# Reading a Designed Interface on a Bacterial N-Acetyltransferase

## The target and its site

The target is an N-acetyltransferase from Bacteroidota, and the sequence shown may be one domain of a longer protein. Enzymes of this family move an acetyl group from acetyl-CoA onto an amine. The binder is a minibinder of 92 residues, built mostly from helices. Nobody has measured binding here: the structures and the effects of every mutation are the output of a structure prediction model.

Target sequence: MLSISFSTFPTLHTPRLLLREITPDDAEAFFQLRTDERMLRYLARPAQKEISESVELIEKIRASFAQNEAVSWVICLRGQSKMIGDIAFWKMDKANHRTEIGYGLHPDYWRQGIMDEAMTAALEYCFKVLNFHSIEANTDPENEASGRLLEKHGFVQEAYFRENLYFEGRFLDSRIYSKINPYH

Starting binder sequence: SLTLEERLERFFDEVDEAVEEGASDDEILDLAIEAAEEAADDDDIDDEDVRQFLASLFTYLIFYGNDVTRSLWASASSPRELLALARRRRRR

In silico complex, binder last:
């Protein structure tokens, strides 16, 4: 069984980015991300209706980290405090040394290489420090940009599930990518 | 004593200045070795936190295209092994 034990939050830095722990002060920015229609287009989840839902989600995220079950970074531009996105490893399957990656970025910051830069740092941490053997990503097939980003980072499509998700009266497909630890 | 966050910020500033001044890949790697050794000598920092700190140091150098670090990284199975390889390289 893979041993995961966080003592301090694993803050990461890149030339343009700070990847840090979410705090209650992020509630407003997080709510804006979780209600933006451009962000929600390819996600099978409803928009949040009240900022209190973001406050509750922040508490759950912090609790999952405290229990060694997930790690989630807020993405900020270096030198700025505003949350502009997030990237996380969750659904940690410690018996199989496998986890799932999730991420999102405010649309005003798309097409600037920001998520590419964040994913580079997060994947290095996940493989070199946490020592996971594989990472899964679950995407909406219509989100071609997410698919291209994953492929750029060495993920390989391994499954396509037809109509496995029900959301607001529609049945949606899923495309599953995986990456094997290149250092194993 | 400095916190790990303060040590990281100092390191990033030192690397940024060194890059602007035209330091070699080996000179920049030496900054990482020094920062790693100072953190490892701090009794208030446990082994798990040192491992995370090393990952942050070396990942940052890769973003600056440090070819020496990238070459050592290919040979190492962990950030601690990377540090050990870097220290052996410095001695030659």
């Amino acid at each position: 069984m893979l041993s995961i034990s966080f003592s301090t939050f694993p803050t990461l830095h890149t030339p343009r980015l700070l990847l840090r722990e979410i705090t209650p002060d992020d509630a407003e920015a997080f709510f804006q991300l979780r209600t933006d229609e451009r962000m929600l287009r390819y996600l099978a989840r409803p928009a949040q209706k009240e900022i209190s839902e973001s406050v509750e989600l922040i508490e759950k995220i912090r609790a999952s980290f405290a229990q060694n079950e997930a790690v989630s970074w807020v993405i900020c531009l270096r030198g700025q405090s505003k949350m502009i996105g997030d990237i996380a490893f969750w659904k940690m399957d410690k018996a199989n040394h496998r986890t799932e990656i999730g991420y999102g970025l405010h649309p005003d910051y798309w097409r600037q290489g920001i998520m590419d830069e964040a994913m580079t740092a997060a994947l290095e941490y996940c493989f070199k420090v946490l020592n996971f053997h594989s990472i899964e990503a679950n995407t909406d097939p219509e989100n071609e940009a997410s698919g291209r980003l994953l492929e750029k980072h060495g993920f390989v499509q391994e499954a396509y599930f037809r109509e496995n998700l029900y959301f607001e009266g529609r049945f949606l497909d899923s495309r599953i990518y995986s990456k094997i630890n290149p250092y194993h | 004593s400095l916190t790990l966050e303060e040590r990281l910020e100092r390191f990033f500033d030192e690397v940024d200045e060194a890059v602007e001044e035209g330091a070699s890949d080996d000179e920049i790697l030496d900054l990482a070795i020094e920062a790693a050794e100072e953190a490892a000598d701090d009794d208030d920092i446990d082994d798990e936190d040192v491992r995370q700190f090393l990952a942050s140091l070396f990942t940052y150098l890769i973003f600056y295209g440090n070819d020496v670090t990238r070459s050592l990284w290919a040979s190492a199975s962990s950030p601690r092994e990377l540090l050990a390889l870097a220290r052996r390289r410095r001695r030659r």

The site on the target has three parts. The first is an extended stretch near the start of the chain, from Ser5 to Pro15, which offers backbone, small hydroxyl side chains, prolines and His13. The second is a helix whose exposed face includes Glu117, Thr120, Ala121, Glu124, Tyr125, Lys128 and Val129. The third is a pair of separate residues, Arg78 and Tyr183, at the edges.

The binder covers this surface mainly with its helix 3. There, Asp49 hydrogen-bonds to the target's Ser7 and Thr8, Gln52 packs against Pro10, and Thr59, Tyr60 and Phe63 lie over the target helix and the strand around Pro15. Helix 1 sends Asp13 and Asp16 to Arg78 and rests Phe12 on His13. From helix 4, Trp73 reaches Glu124, Lys128 and Tyr183. This design is the first baseline, and each variant below is compared with the best design so far.

## Helix 3 and the tryptophan of helix 4

The first variant is Asp49Gln + Trp73Phe. It ranks worse than the baseline, which stays in place. In the baseline, Asp49 hydrogen-bonds to Ser7 and Thr8, while Trp73 hydrogen-bonds to Glu124 and Tyr183 and packs on Lys128 and Tyr183. For the variant, the model does not settle on a clear placement of either new side chain, so there are no new contacts to compare. Phenylalanine cannot hydrogen-bond through its side chain as tryptophan can, which may contribute, but the pair does not show which mutation matters.

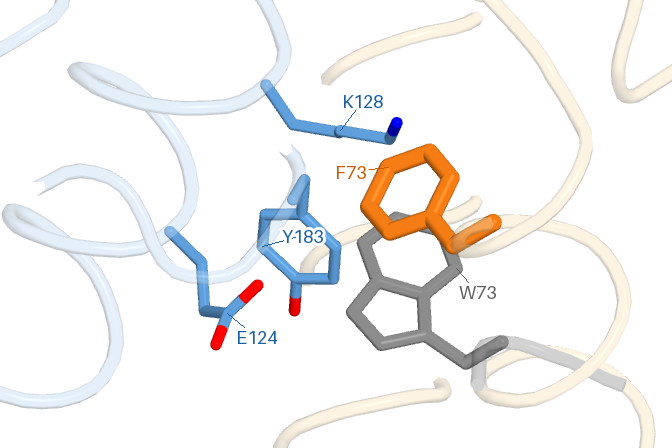
Trp73Phe on the binder, with the target's Glu124, Lys128 and Tyr183 in blue, the old side chain in gray and the new one in orange. Here and below, any dashes link polar atoms that lie close in one sampled model; the text follows the consensus of the predictions, so the two can differ.

Thr59Ile changes a residue in helix 3 that faces the target helix. Computed binding goes up by a large margin, and the variant becomes the new baseline. Thr59 packs only on Ala121; Ile59 packs on Ala121, Glu124 and Tyr125. Nearby, the binder's Ile62 now packs on Glu124 and Ala74 on Tyr183. A likely reason is that isoleucine is larger and more hydrophobic than threonine, and so covers more of the target helix.

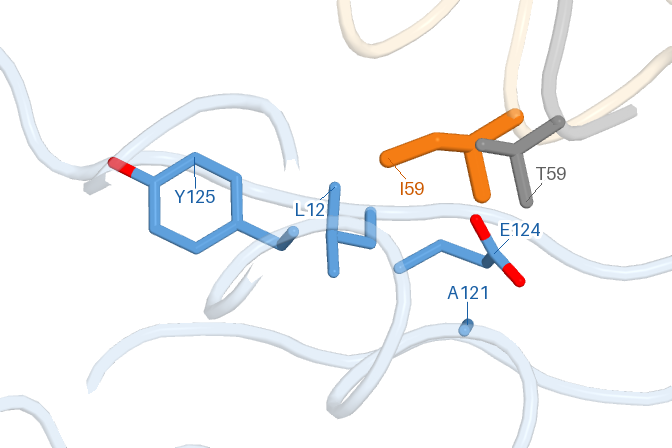
Thr59Ile on the binder, with the target's Leu12, Ala121, Glu124 and Tyr125.

Asp49Thr + Phe63Met pairs two more positions on helix 3. This variant outperforms the baseline in silico and is carried forward. Asp49 hydrogen-bonds to Thr8, whereas Thr49 has only a marginal contact with it. Met63 packs on the same residues as Phe63 did: Thr14, Pro15, Glu117, Thr120 and Ala121. Ile62 loses its contact with Glu124. On paper the interface has lost contacts, so they do not explain the gain, and the credit cannot be divided between the two mutations.

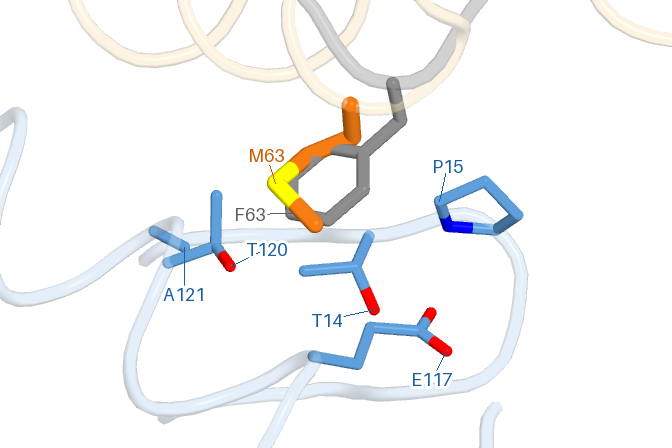
Phe63Met on the binder, with the target's Thr14, Pro15, Glu117, Thr120 and Ala121.

## The rim: helix 5, position 51 and the loop

Leu83Phe lies in helix 5. It ranks about level with the baseline, which is kept. Neither Leu83 nor Phe83 holds a steady contact with the target, which fits the flat result. Elsewhere, Arg51 gains a hydrogen bond to the backbone of Val129, and the backbone of Ala74 loses one to Lys128.

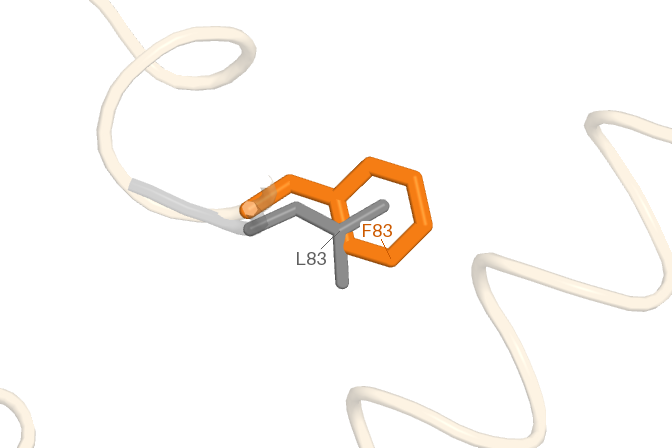
Leu83Phe on the binder, with no target residue close enough to be drawn.

Arg51Met swaps a charged side chain on helix 3 for a hydrophobic one. The model sees no real difference, and the baseline stays. Arg51 only grazes Val129, and Met51 has no lasting contact at all, so little was at stake here. Gln52 picks up a hydrogen bond to Thr8, while the backbone hydrogen bond from Ala74 to Lys128 disappears.

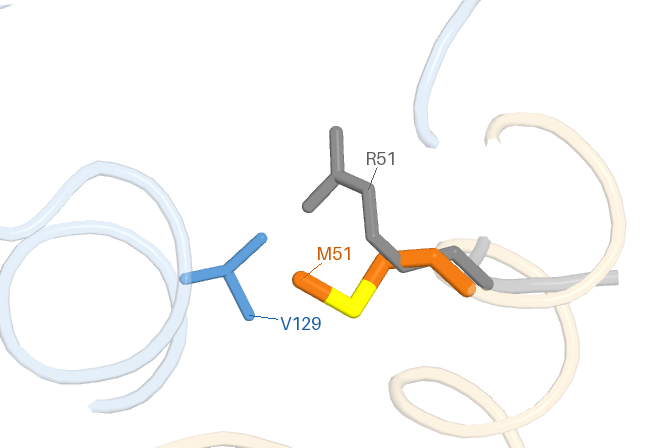
Arg51Met on the binder, with the target's Val129.

Phe12Leu + Ala74Tyr touches helix 1 and helix 4 together. Predicted binding is essentially unchanged, and the baseline is kept. Leu12 still packs on His13, as Phe12 did, and Tyr74 still packs on Tyr183, though the backbone hydrogen bond from position 74 to Lys128 is gone. Ser56 also loses its hydrogen bond to the backbone of Thr11. In return, the binder's Leu8 packs on His13 and Pro79 on Val129. These gains and losses may offset one another.

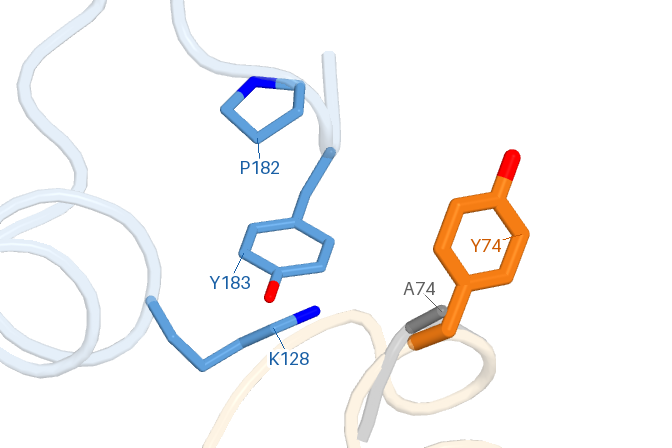
Ala74Tyr on the binder, with the target's Lys128, Pro182 and Tyr183.

Ala76Met sits in the loop after helix 4. It comes out about even with the baseline, which remains. Position 76 touches the target through its backbone, which hydrogen-bonds to Lys128 before and after the mutation; that may be why a much larger side chain changes so little. Other contacts shift: Asp13 loses its salt bridge with Arg78, Ser56 its hydrogen bond to the backbone of Thr11, and Trp73 its packing on Tyr183, while Leu8 gains His13, Phe12 gains Arg78 and Trp73 gains Val129.

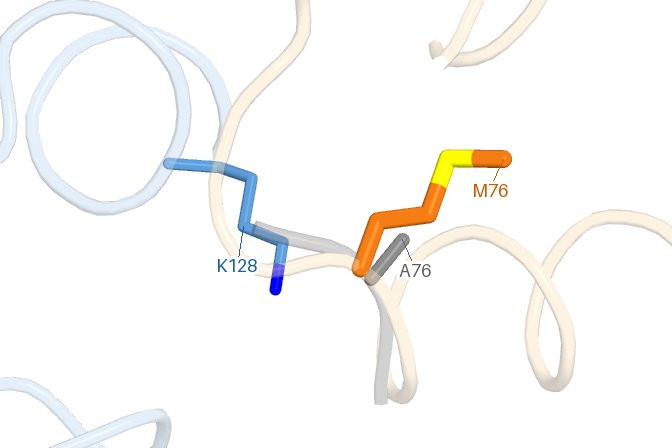
Ala76Met on the binder, with the target's Lys128.

## Helix 1 and the helix 3 face beside it

Glu9Gln + Thr49Ser makes two small changes. The variant performs on a par with the baseline in silico, so the baseline stands. Glu9 skims His13 and Arg78, and Gln9 only Arg78. Thr49 and Ser49 both sit at the limit of contact with Thr8. Neither position carries much of the modelled interface, which is consistent with the result. The backbone hydrogen bond from Ala74 to Lys128 is lost again, with no visible cost.

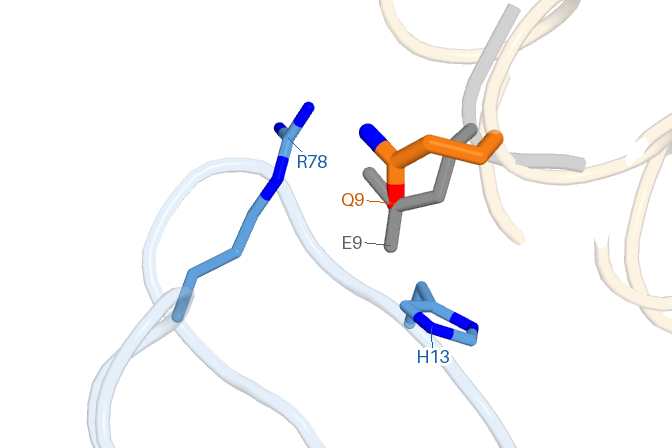
Glu9Gln on the binder, with the target's His13 and Arg78.

Phe12Asn puts a polar side chain where helix 1 meets His13. Computed binding barely moves, and the baseline is retained. Phe12 packs on His13; Asn12 packs there too and adds a hydrogen bond to it. This new polar contact may make up for the lost aromatic surface. Leu8 also packs on His13, Gln52 hydrogen-bonds to Thr8, and Pro79 packs on Val129.

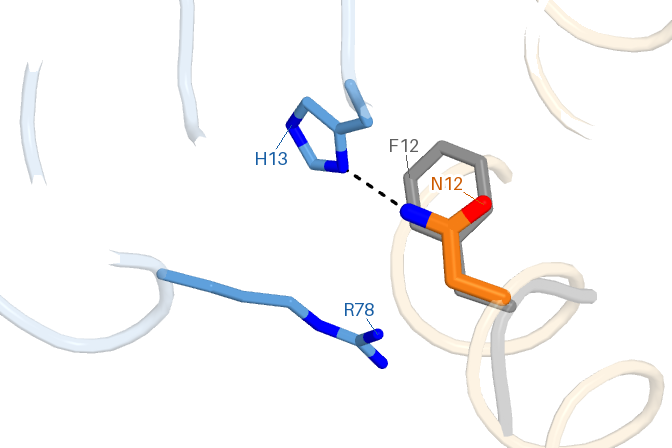
Phe12Asn on the binder, with the target's His13 and Arg78.

Ile59Ser + Tyr64Leu alters two helix 3 residues. It is far less likely to bind, by the model, and the baseline stays. Ile59 packs on Ala121, Glu124 and Tyr125, and Tyr64 packs on Pro15. With both changed, the model gives no clear placement for either side chain. Serine is small and polar, so the loss of hydrophobic cover at position 59 is a plausible cause, but the share due to Tyr64Leu is unknown.

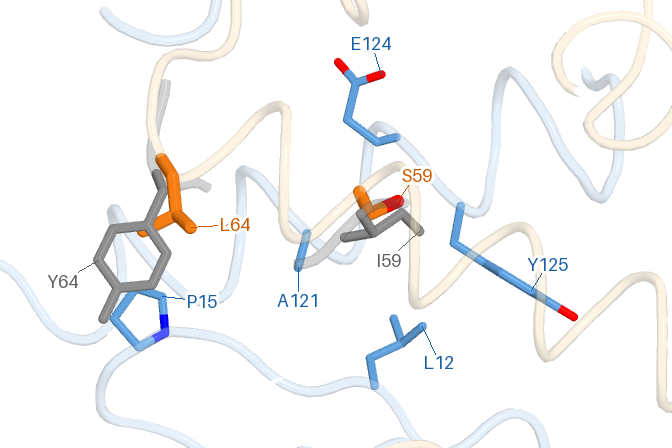
Ile59Ser and Tyr64Leu on the binder, with the target's Leu12, Pro15, Ala121, Glu124 and Tyr125.

Asp13Gln + Tyr60Asn removes a charge from helix 1 and an aromatic ring from helix 3. The variant ranks much the same as the baseline, which is kept. Asp13 forms a salt bridge with Arg78, and Gln13, being neutral, has no steady contact. Tyr60 packs on His13, Thr14 and Pro15 and hydrogen-bonds to Arg78; Asn60 keeps only a hydrogen bond to the backbone of His13. Gln52 also stops packing on Pro10, and Met63 on Pro15. New contacts may compensate: Thr49 hydrogen-bonds to Ser7, Gln52 to Thr8, and Ala55 packs on Val129.

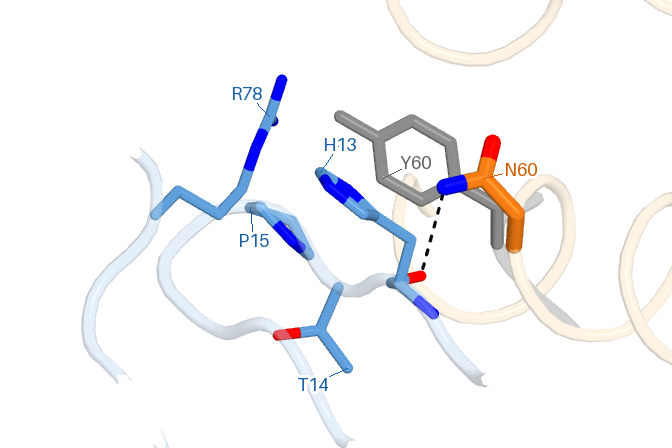
Tyr60Asn on the binder, with the target's His13, Thr14, Pro15 and Arg78.

## Position 73 and the neighbouring contacts of helix 3

Trp73Tyr exchanges one aromatic residue for another. The result is a large predicted loss, and the baseline stays. Trp73 packs on Glu124, Lys128 and Tyr183, hydrogen-bonds to Glu124, and makes a backbone hydrogen bond to Lys128. Tyr73 keeps the packing and the backbone hydrogen bond but loses the one to Glu124. Tyrosine is also smaller, so reduced aromatic surface is a reasonable inference for the drop.

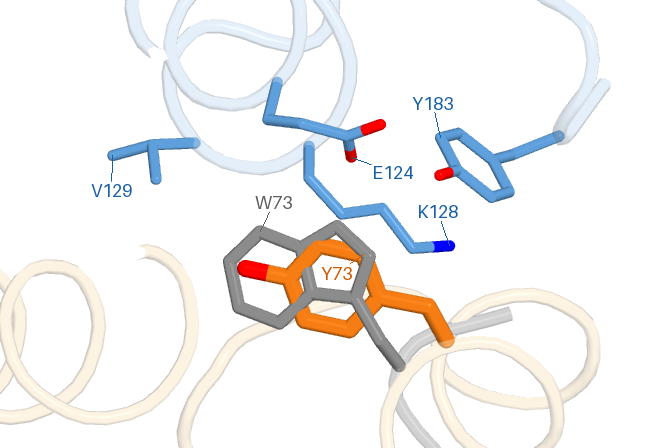
Trp73Tyr on the binder, with the target's Glu124, Lys128, Val129 and Tyr183.

Gln52Asn shortens a side chain on helix 3 while keeping its amide. It ranks better than the baseline and replaces it. Gln52 packs on Pro10 and hydrogen-bonds to Tyr125; Asn52 keeps both contacts and adds a hydrogen bond to Thr8. Next to it, Glu48 now packs on Phe6 and hydrogen-bonds to Ser7, both side chain and backbone. The extra polar contacts along this loop probably help. The backbone hydrogen bond from Ala74 to Lys128 is lost, evidently without harm.

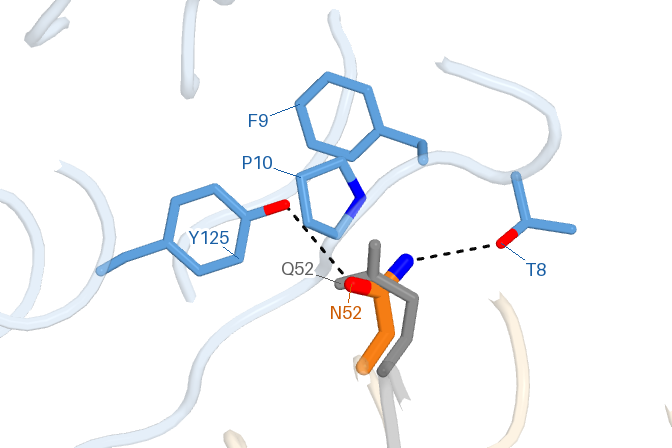
Gln52Asn on the binder, with the target's Thr8, Phe9, Pro10 and Tyr125.

Trp73Arg + Ser78Asn places a positive charge in helix 4 and a slightly larger polar residue in the loop. The variant underperforms by a wide margin in silico, and the baseline holds. Arg73 makes a salt bridge with Glu124, hydrogen-bonds to Tyr183, and keeps the packing and the backbone hydrogen bond to Lys128. Asn78 scarcely meets Lys128, where Ser78 had no steady contact, and Ala74 no longer packs on Tyr183. The listed contacts look healthy, so they do not explain the drop; the missing aromatic surface might.

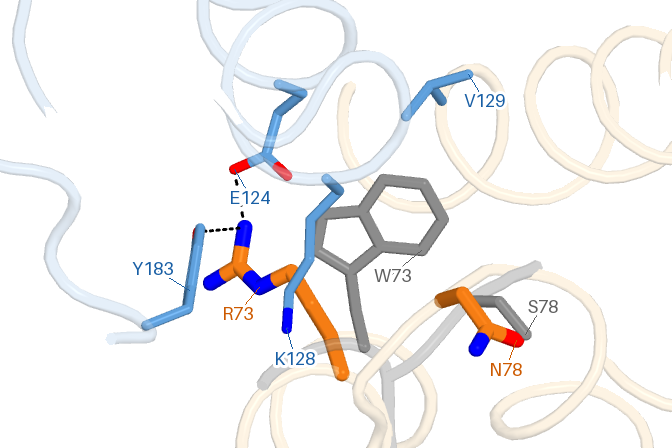
Trp73Arg and Ser78Asn on the binder, with the target's Glu124, Lys128, Val129 and Tyr183.

Arg51Ile returns to the edge of helix 3. Predicted binding holds steady, and the baseline is kept. Arg51 packs on Val129, and Ile51 only brushes it. Asn52 also loses its hydrogen bond to Tyr125. As with methionine here, the model appears indifferent to whether this peripheral side chain is charged.

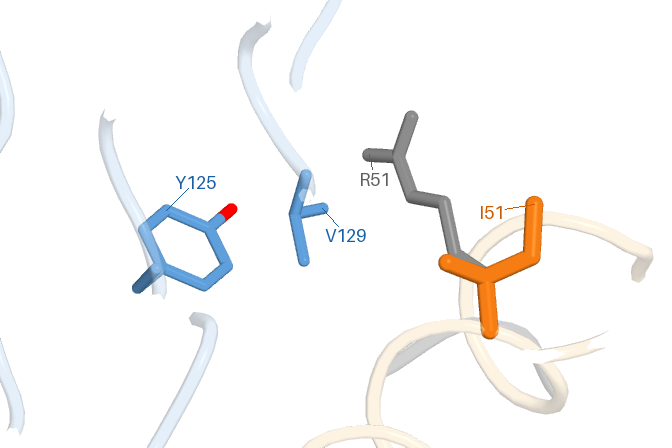
Arg51Ile on the binder, with the target's Tyr125 and Val129.

Trp73Arg is now tried alone. Computed binding goes down sharply, and the baseline stays. Arg73 shows the same contacts as in the paired variant, including the salt bridge with Glu124, so that large loss does not need Ser78Asn. Here Asn52 loses its hydrogen bond to Tyr125, and Ala74 its packing on Tyr183. Loss of the large aromatic side chain fits the arginine and tyrosine results alike; a polar link to Glu124 is evidently not enough by itself.

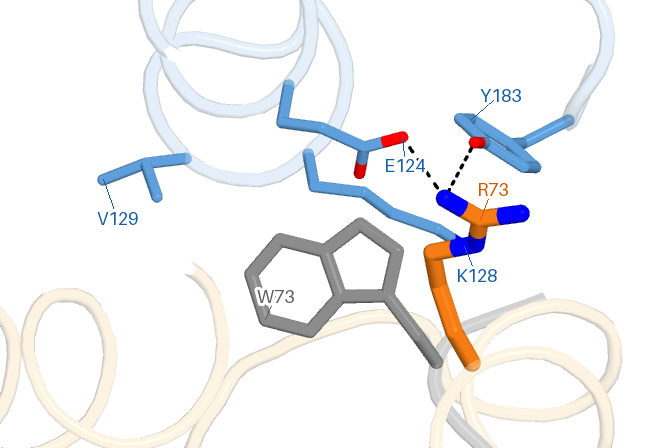
Trp73Arg on the binder, with the target's Glu124, Lys128, Val129 and Tyr183.

## The start of helix 3

Glu48Asp shortens an acidic side chain facing the Ser5 to Thr8 loop. The model ranks it about equal to the baseline, which is not replaced. Glu48 packs on Phe6 and Ser7 and hydrogen-bonds to Ser7, side chain and backbone. Asp48 keeps the hydrogen bonds to Ser7 and adds one to the backbone of Thr8, but gives up Phe6. Thr49 now packs on Thr8. The charge is the same in both, which may be why the swap is tolerated.

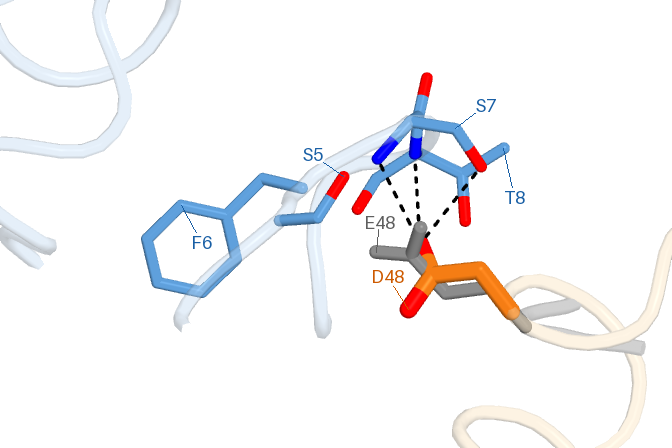
Glu48Asp on the binder, with the target's Ser5, Phe6, Ser7 and Thr8.

## The best design and what this target wants

The overall best design is the baseline that carries Thr59Ile, Asp49Thr, Phe63Met and Gln52Asn. By the model, it ranks far better than the starting design.

Final binder sequence: SLTLEERLERFFDEVDEAVEEGASDDEILDLAIEAAEEAADDDDIDDETVRNFLASLFIYLIMYGNDVTRSLWASASSPRELLALARRRRRR

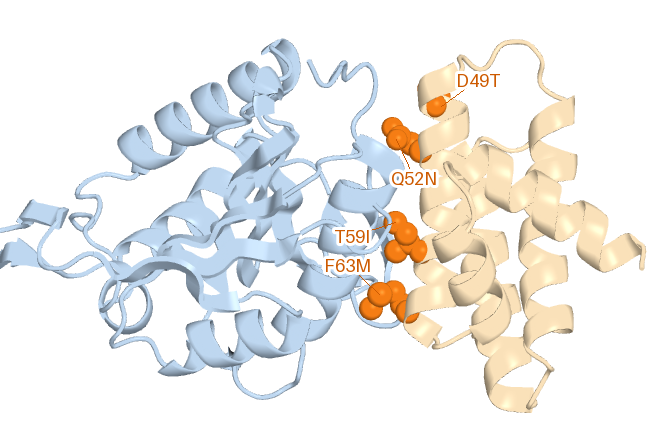
The whole final complex, with the target in pale blue, the binder in pale orange and the side chains that differ from the start as orange spheres.

The predictions favor a binder whose helix 3 lays a hydrophobic side chain over the target helix at Ala121, Glu124 and Tyr125. Isoleucine at position 59 does this, and its gain over threonine was seen in isolation. Serine there is best avoided, though it was tested only alongside Tyr64Leu.

They also favor tryptophan at position 73, beside Glu124, Lys128 and Tyr183. Tyrosine and arginine each cost a great deal on their own, even with most contacts in place, so a list of contacts is a poor guide at this spot.

Along the Ser7 to Pro10 loop, the model prefers a short amide, asparagine, at position 52, with an acid at position 48; glutamate and aspartate serve about equally there. Threonine at 49 and methionine at 63 come as a favorable pair whose separate effects are unknown.

Other positions look forgiving. Position 12 accepts phenylalanine or asparagine against His13, and leucine was tolerated in a pair. Position 51 accepts arginine, methionine or isoleucine, and positions 76 and 83 accept larger side chains. Asp13 and Tyr60 look important beside Arg78, yet changing both together made little difference, so their contacts should not be assumed essential. Asp16, the other acid at Arg78, was never varied, and its importance remains open.